Scientist: The target is a MarR family DNA-binding transcriptional regulator from Micrococcales.

Target sequence: MTEKALAVDAWEALFRAQVSVLRQLTAEFPTNEISFTEYDVLFNLSRADGRRLRIRDLIPHLLLSQPSVSRLIDRLAQRGLVEKLPDATDARGTIVALTPAGYELFKRVAVNHVESISRRVGGRLSPDELAELTALCRRLRD

Starting minibinder: SIEDMTAEETVRALIKTHKAMTKIHVRQANGEIESDEAAERAEEKMEALEKLRDRLFAQLKKLVQ

Here is the predicted structure of the unmutated complex.
Amino acid sequence: MTEKALAVDAWEALFRAQVSVLRQLTAEFPTNEISFTEYDVLFNLSRADGRRLRIRDLIPHLLLSQPSVSRLIDRLAQRGLVEKLPDATDARGTIVALTPAGYELFKRVAVNHVESISRRVGGRLSPDELAELTALCRRLRD
Amino acid sequence: SIEDMTAEETVRALIKTHKAMTKIHVRQANGEIESDEAAERAEEKMEALEKLRDRLFAQLKKLVQ
Repeated sequence: MTEKALAVDAWEALFRAQVSVLRQLTAEFPTNEISFTEYDVLFNLSRADGRRLRIRDLIPHLLLSQPSVSRLIDRLAQRGLVEKLPDATDARGTIVALTPAGYELFKRVAVNHVESISRRVGGRLSPDELAELTALCRRLRD
Repeated sequence: SIEDMTAEETVRALIKTHKAMTKIHVRQANGEIESDEAAERAEEKMEALEKLRDRLFAQLKKLVQ
């Protein structure tokens, strides 16, 4: 096979694997406390310095359009899971900060979600294969 | 027609297909698919996207041979 044909095969494998794994993870996600996209917001905030991000920096990590993100943040703020703060560097900008209640909810849901990931990805690959997959995917992102 | 698409057009279509499939799964996990009728429509759309994906990858493989 040519180098181009091998690259296309690899991309197809990534495409099919990602869609399949996402389907399995979303099917097992416990929606009774928060939705999948709400969890994704809390997750990204939990990883950020000071557990806060500008909305414009949060958007690239989410699947939703800008208007949907604003409404999602408003709903989370109304539930006391996040706090909206003014951006000192941009009067029109908003910083979203994870509250203690939001962090505790994130941790509780994350336990179940990590278990699902462990079954759907970890149960199919050895530790060495998981490390190799991670290294290879990191090279593609750069 | 897919048979006439360039590699660039085919890749763009595959990216759109991936996004559409992802959106359906996320909507299901968000509880946004609330009736049997909506679930059937989502399943039909997913099936159509899977067929489109297969045709698009077949076209792309032909173009890189």

All structures and effects on binding here are computed predictions, not laboratory measurements.

What happens with phenylalanine in place of the binder's His18 and His25, arginine in place of Asn30 and lysine in place of Arg53?

Colleague: That comes out far behind the starting design in the prediction, with no reliable placement on the target. Asn30 originally hydrogen-bonds to target Phe36 and Thr37, which long arginine may be unable to do, but any of the replacements could be responsible.

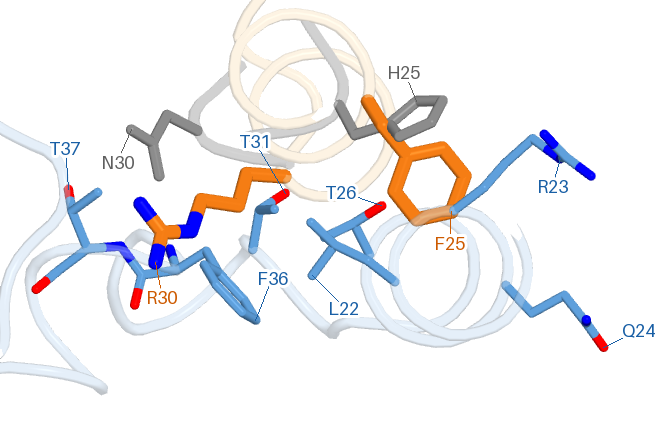
Phenylalanine in place of His25 and arginine in place of Asn30 are overlaid on the earlier pose near target Leu22 and Thr37, with old side chains gray, new ones orange and target residues blue. Dashes in these pictures mark polar contacts in a single prediction; the description keeps to bonds found in a majority of the models.

Scientist: What about glutamate in place of Ala7, asparagine in place of His18 and His25, and glutamine in place of Met21?

Colleague: This step comes out ahead in the prediction and becomes the running best. On the binder's first helix, Glu7 gains a salt bridge to target Lys4, and Asn25 a hydrogen bond to target Val19's backbone. Asn18 still meets target Phe15, while Gln21 leaves it and keeps Val19. The new polar links may outweigh packing lost at binder Thr22 and Val26.

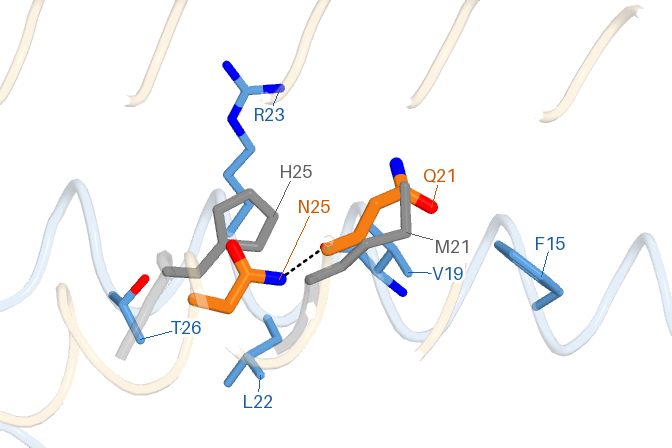
Asparagine in place of His25 and glutamine in place of Met21 appear with target Phe15, Val19 and Leu22.

Scientist: And leucine in place of Gln21, with arginine in place of Glu43?

Colleague: The prediction puts it behind the running best. Leu21 trades target Val19 for Phe15, while binder position 43 makes no lasting contact either way.

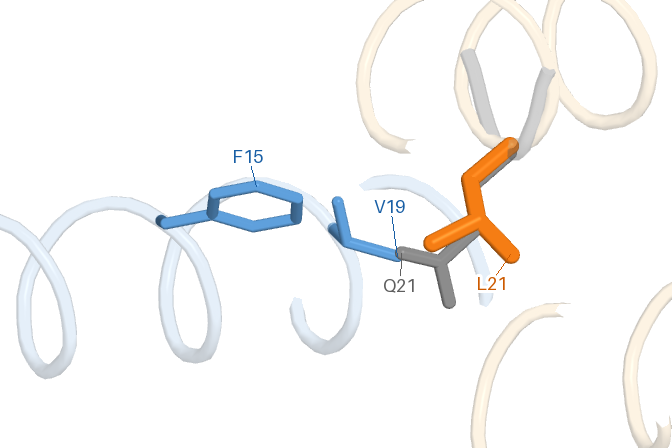
Leucine in place of Gln21 appears with target Phe15 and Val19.

Scientist: Asparagine in place of Glu7, glutamate in place of Leu14, proline in place of Ala29 and isoleucine in place of Leu60?

Colleague: It comes out far behind, without a dependable predicted complex. Leu14 normally rests against target Trp11 and Phe15, where a charge is probably unwelcome, and proline may disrupt Ala29's backbone hydrogen bond to target Phe36.

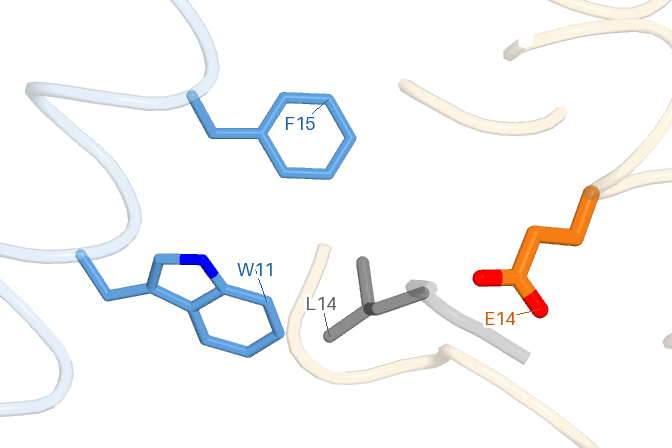
Glutamate in place of Leu14 is overlaid on the earlier pose beside target Trp11 and Phe15.

Scientist: How about lysine in place of Asn18, glutamine in place of Met46, valine in place of Asp54 and arginine in place of Lys61?

Colleague: That comes out behind in the prediction. Lys18 adds contact with target Gln18, and Arg61 with target Val8 and Asp9, while position 46 stays marginal. Losing the salt bridges from binder Asp54 and Glu7 to target Arg16 and Lys4 may cancel those gains.

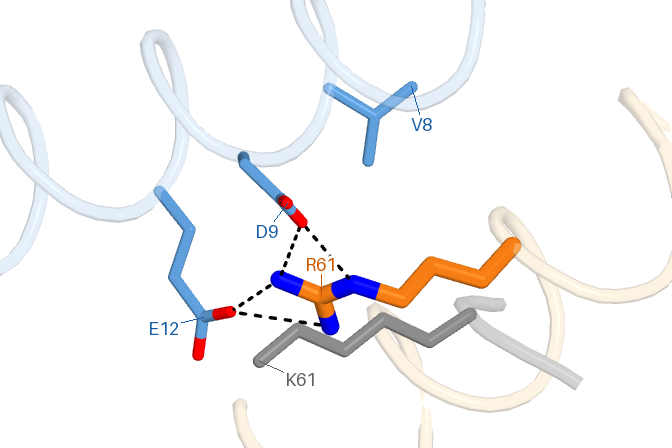
Arginine in place of Lys61 appears with target Val8, Asp9 and Glu12.

Scientist: Valine in place of Asn18, leucine in place of Ala29, and tyrosine in place of Glu50 and Val64?

Colleague: Far behind in the prediction, and its placement is uncertain. Tyrosine cannot keep Glu50's salt bridge to target Arg23, and leucine may crowd target Thr26 and Phe36, where alanine fits.

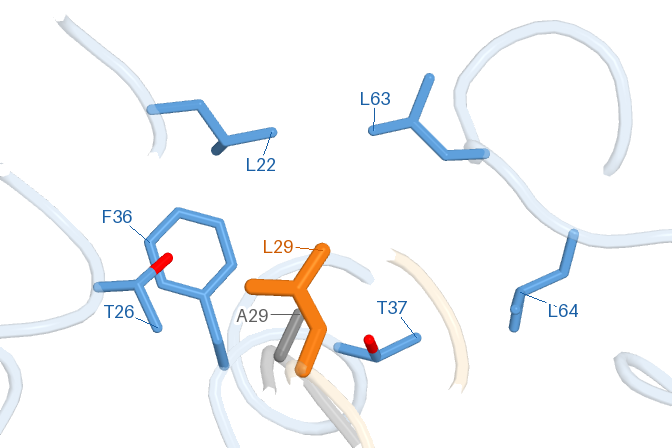
Leucine in place of Ala29 appears with target Thr26 and Phe36.

Scientist: And isoleucine in place of Asn18, with glutamine in place of Asn30?

Colleague: This pair comes out far behind, with no convincing modelled arrangement. Longer glutamine may misalign Asn30's hydrogen bond to target Thr37, or branched isoleucine may fit poorly beside target Phe15.

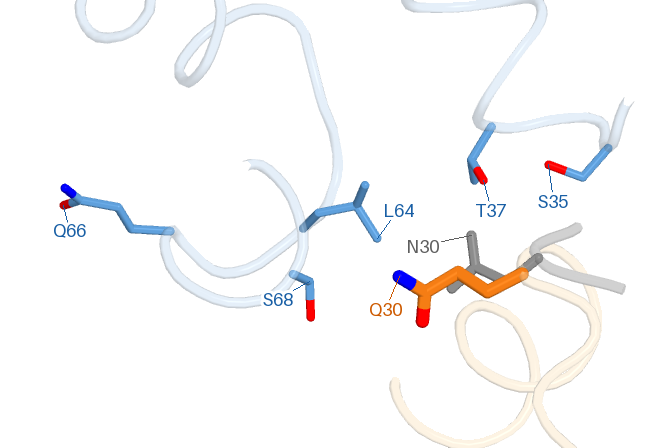
Glutamine in place of Asn30 appears with target Ser35 and Thr37.

Scientist: What about glycine in place of Ala29 and serine in place of Lys51?

Colleague: It comes out far ahead in the prediction, and both replacements join the running best. Gly29 gives up packing against target Thr26 and Phe36 but keeps the backbone hydrogen bond to Phe36. Having no side chain may let the helix end settle more comfortably. Position 51 has no persistent contact before or after, though its contribution cannot be excluded.

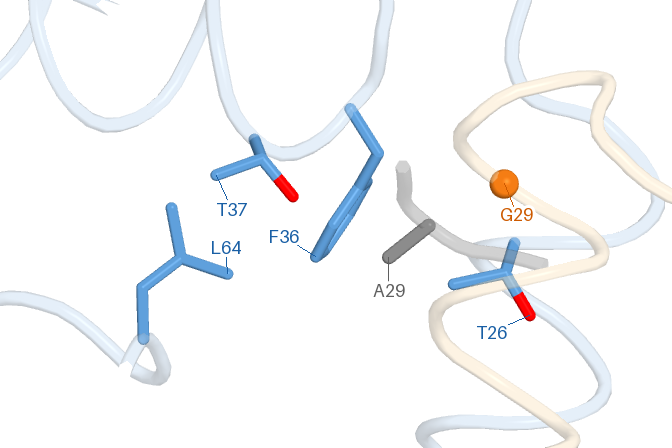
Glycine in place of Ala29 appears with target Thr26 and Phe36.

Scientist: Isoleucine in place of both Gln21 and Val64?

Colleague: In the prediction, that lands far behind the new running best. Ile21 keeps target Val19 and Ile64 adds target Ala5, but binder Val11 and Ile15 lose target Trp11, and Leu14 loses Phe15. Loosening that aromatic patch probably matters.

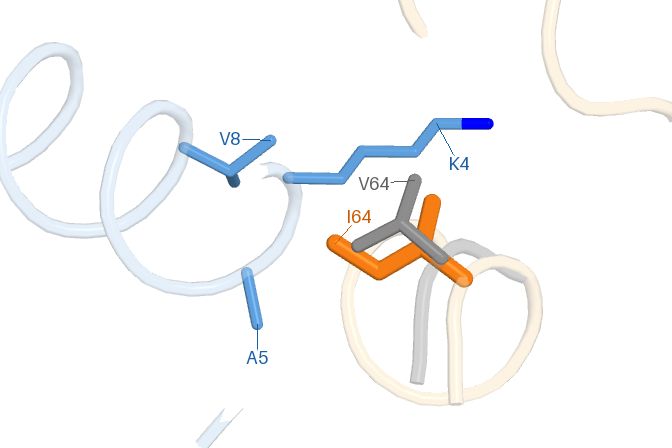
Isoleucine in place of Val64 appears with target Lys4, Ala5 and Val8.

Scientist: Valine in place of Gln28, methionine in place of Gly29, glutamate in place of Arg53 and histidine in place of Phe57?

Colleague: This step comes out far behind, lacking a trustworthy predicted fit. Phe57 normally covers target Trp11, Glu12 and Phe15, which more polar histidine may do poorly. Methionine may also crowd target Phe36.

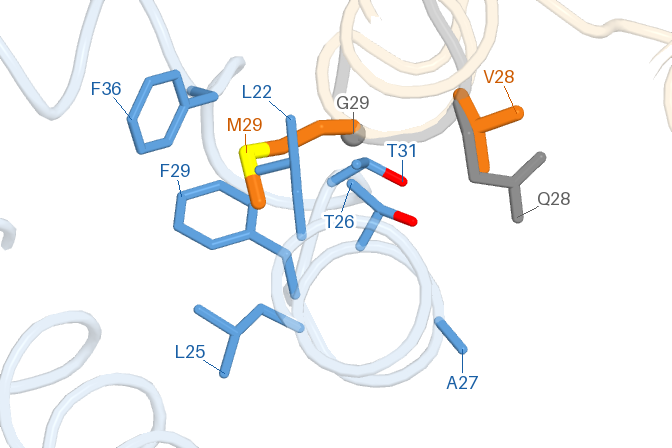
Methionine in place of Gly29 and valine in place of Gln28 appear with target Thr26, Ala27 and Phe36.

Scientist: And phenylalanine in place of Asn25, with asparagine in place of Gln28?

Colleague: The prediction has it behind. The ring lies against target Val19, Leu22, Arg23 and Thr26 but cannot hydrogen-bond to Val19's backbone. Shorter Asn28 only grazes target Ala27, where glutamine rests.

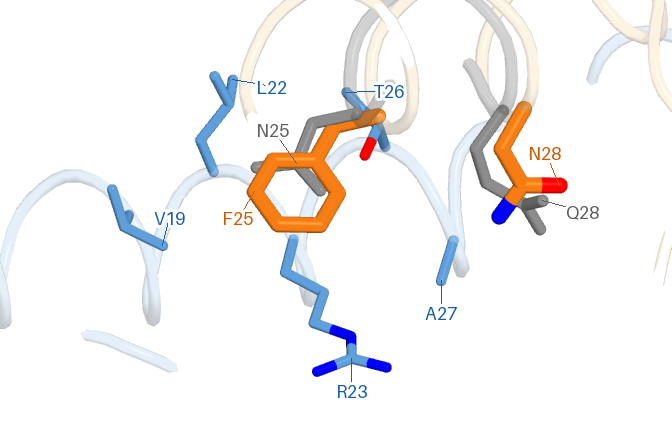
Phenylalanine in place of Asn25 and asparagine in place of Gln28 appear with target Val19 and Ala27.

Scientist: Proline in place of Gly29, aspartate in place of Gly31, glutamine in place of Arg53 and isoleucine in place of Lys61?

Colleague: Together they come out far behind in the prediction. Pro29 loses the backbone bond to target Phe36, and Ile61 exchanges salt bridges with target Asp9 and Glu12 for contact with Ala5 and Val8. Removing Arg53's positive charge beside target Arg16 does not rescue the combination.

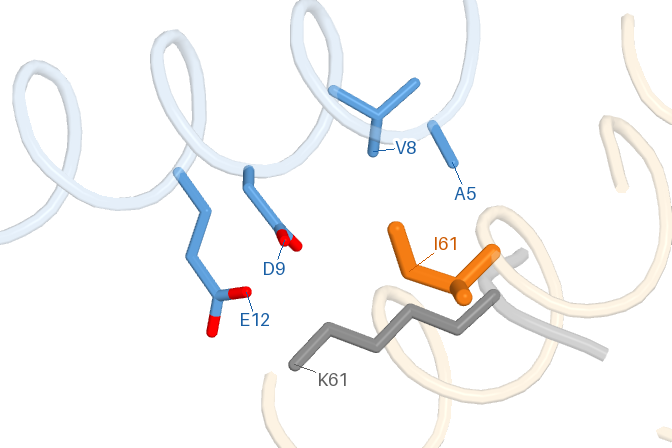
Isoleucine in place of Lys61 appears with target Ala5, Val8, Asp9 and Glu12.

Scientist: How about methionine in place of Gln21 and tyrosine in place of Asp54?

Colleague: It comes out behind in the prediction. Met21 regains target Phe15, but Tyr54 merely brushes target Arg16, losing the salt bridge. Binder Asn18 and Thr22 also lose their hydrogen bonds to target Gln18.

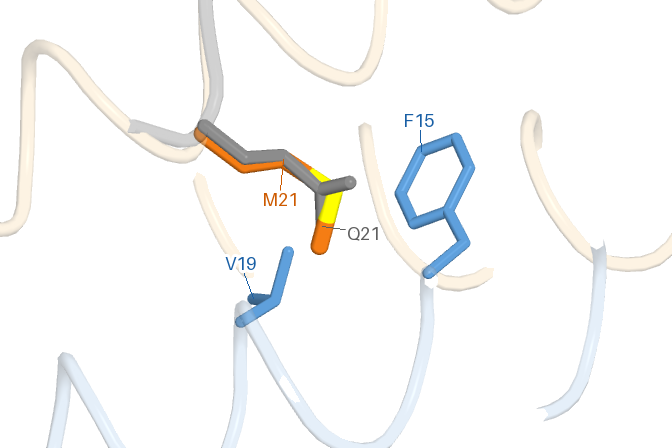
Methionine in place of Gln21 appears with target Phe15 and Val19.

Scientist: Histidine in place of Asn25 and glutamate in place of Asn30?

Colleague: The prediction places that far behind. Glu30 hydrogen-bonds to target Ser35 and Thr37, but the asparagines' bonds to the target backbone at Val19 and Phe36 disappear. Short amides seem better suited to both spots.

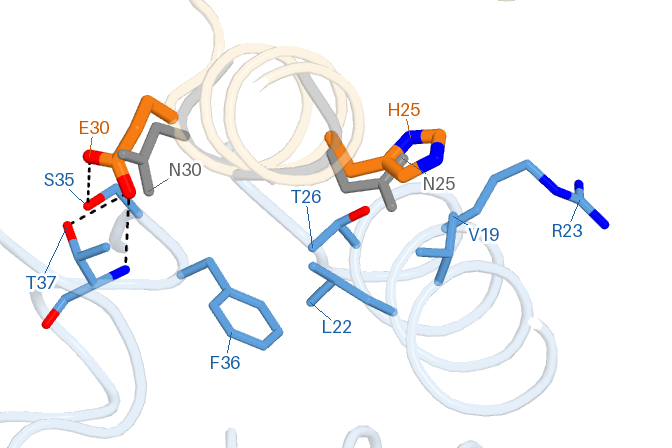
Glutamate in place of Asn30 and histidine in place of Asn25 appear with target Val19, Ser35 and Thr37.

Scientist: Leucine in place of Glu7 and Asn18, proline in place of Phe57 and phenylalanine in place of Leu60?

Colleague: It comes out far behind, with no settled position in the prediction. The leucines cannot keep polar links to target Lys4 and Gln18. Proline removes the ring facing target Trp11 and may kink the binder's second helix.

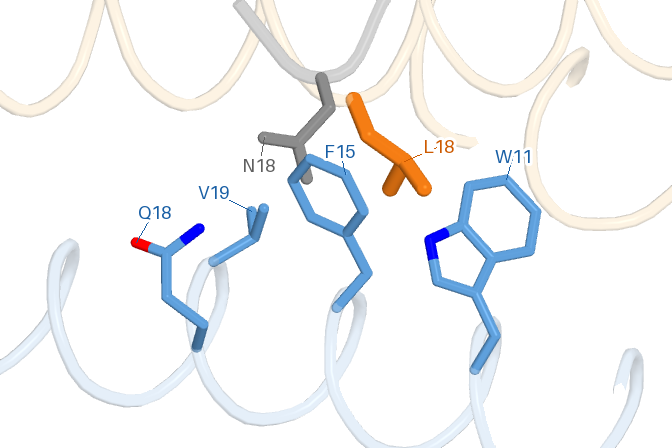
Leucine in place of Asn18 appears with target Phe15 and Gln18.

Scientist: And methionine in place of Leu14, glutamate in place of Thr22, serine in place of Glu50 and asparagine in place of Asp54?

Colleague: Far behind in the prediction. Glu22 hydrogen-bonds to target Ser65 instead of Gln18, and Met14 loses target Phe15. Salt bridges to target Arg16 and Arg23 give way to hydrogen bonds with Arg16, perhaps a poor exchange.

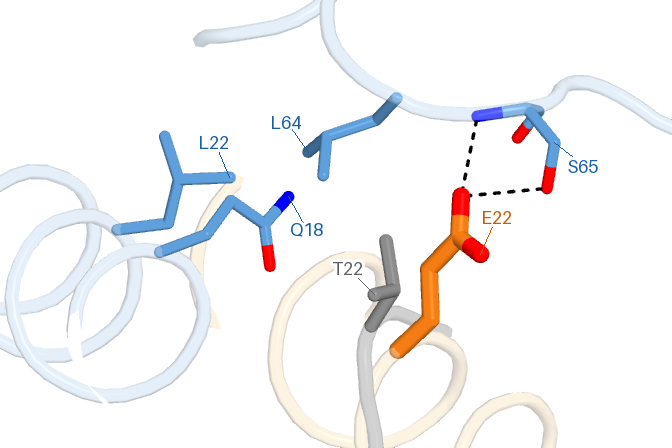
Glutamate in place of Thr22 appears with target Gln18, Leu64 and Ser65.

Scientist: Arginine in place of Leu14, with tyrosine in place of Arg53?

Colleague: That comes out far behind, and the predicted docking is unreliable. As with glutamate, a charge at binder position 14 probably suits target Trp11 and Phe15 poorly, though tyrosine near target Phe15 and Arg16 could contribute.

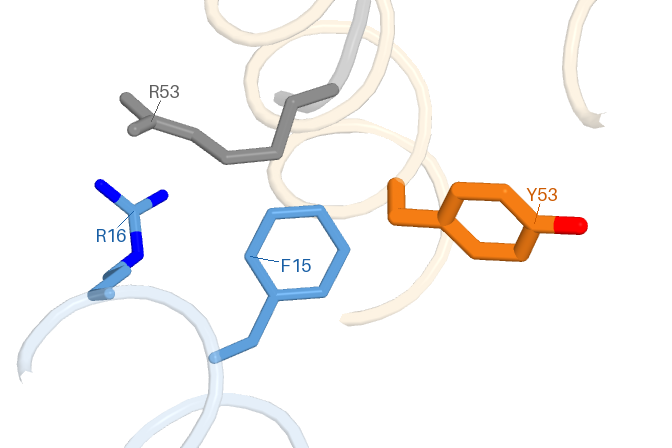
Tyrosine in place of Arg53 is overlaid on the earlier pose beside target Phe15 and Arg16.

Scientist: Which design is best overall?

Colleague: The one carrying Glu7, Asn18, Gln21, Asn25, Gly29 and Ser51. It comes out far ahead of the start, with a confidently predicted interface.

Its sequence: SIEDMTEEETVRALIKTNKAQTKINVRQGNGEIESDEAAERAEEKMEALESLRDRLFAQLKKLVQ

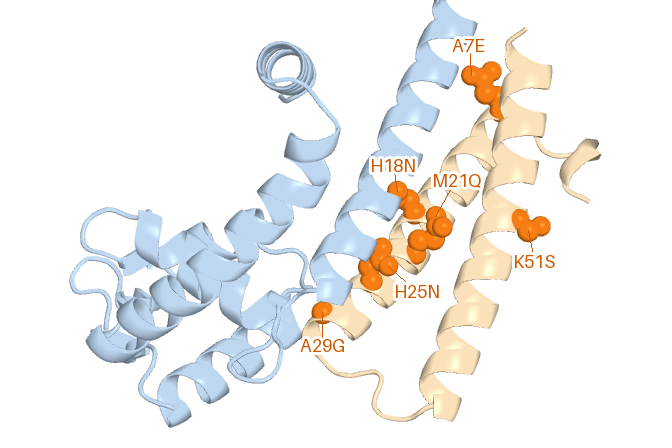
The whole final complex shows the target in pale blue and the binder in pale orange, with side chains that differ from the start as orange spheres.

Scientist: So what does this target want from a binder?

Colleague: The predictions favor hydrophobic side chains at binder positions 11, 14, 15, 57, 60 and 64, covering target Val8, Trp11 and Phe15. Around them, they favor complementary charges: binder Glu7, Glu50 and Asp54 against target Lys4, Arg23 and Arg16 respectively, and binder Lys61 against target Asp9 and Glu12.

Along the first helix, they prefer Gln21 beside target Val19, small polar Asn18 and Thr22 for target Gln18, and Asn25, Gly29 and Asn30 for hydrogen bonds to the target's backbone. Because the replacements come in groups, each preference is an inference. With that caveat, the predictions argue against charge at binder position 14, bulk or proline at 29, larger side chains at 25 and 30, and trading salt bridges for hydrophobic contact.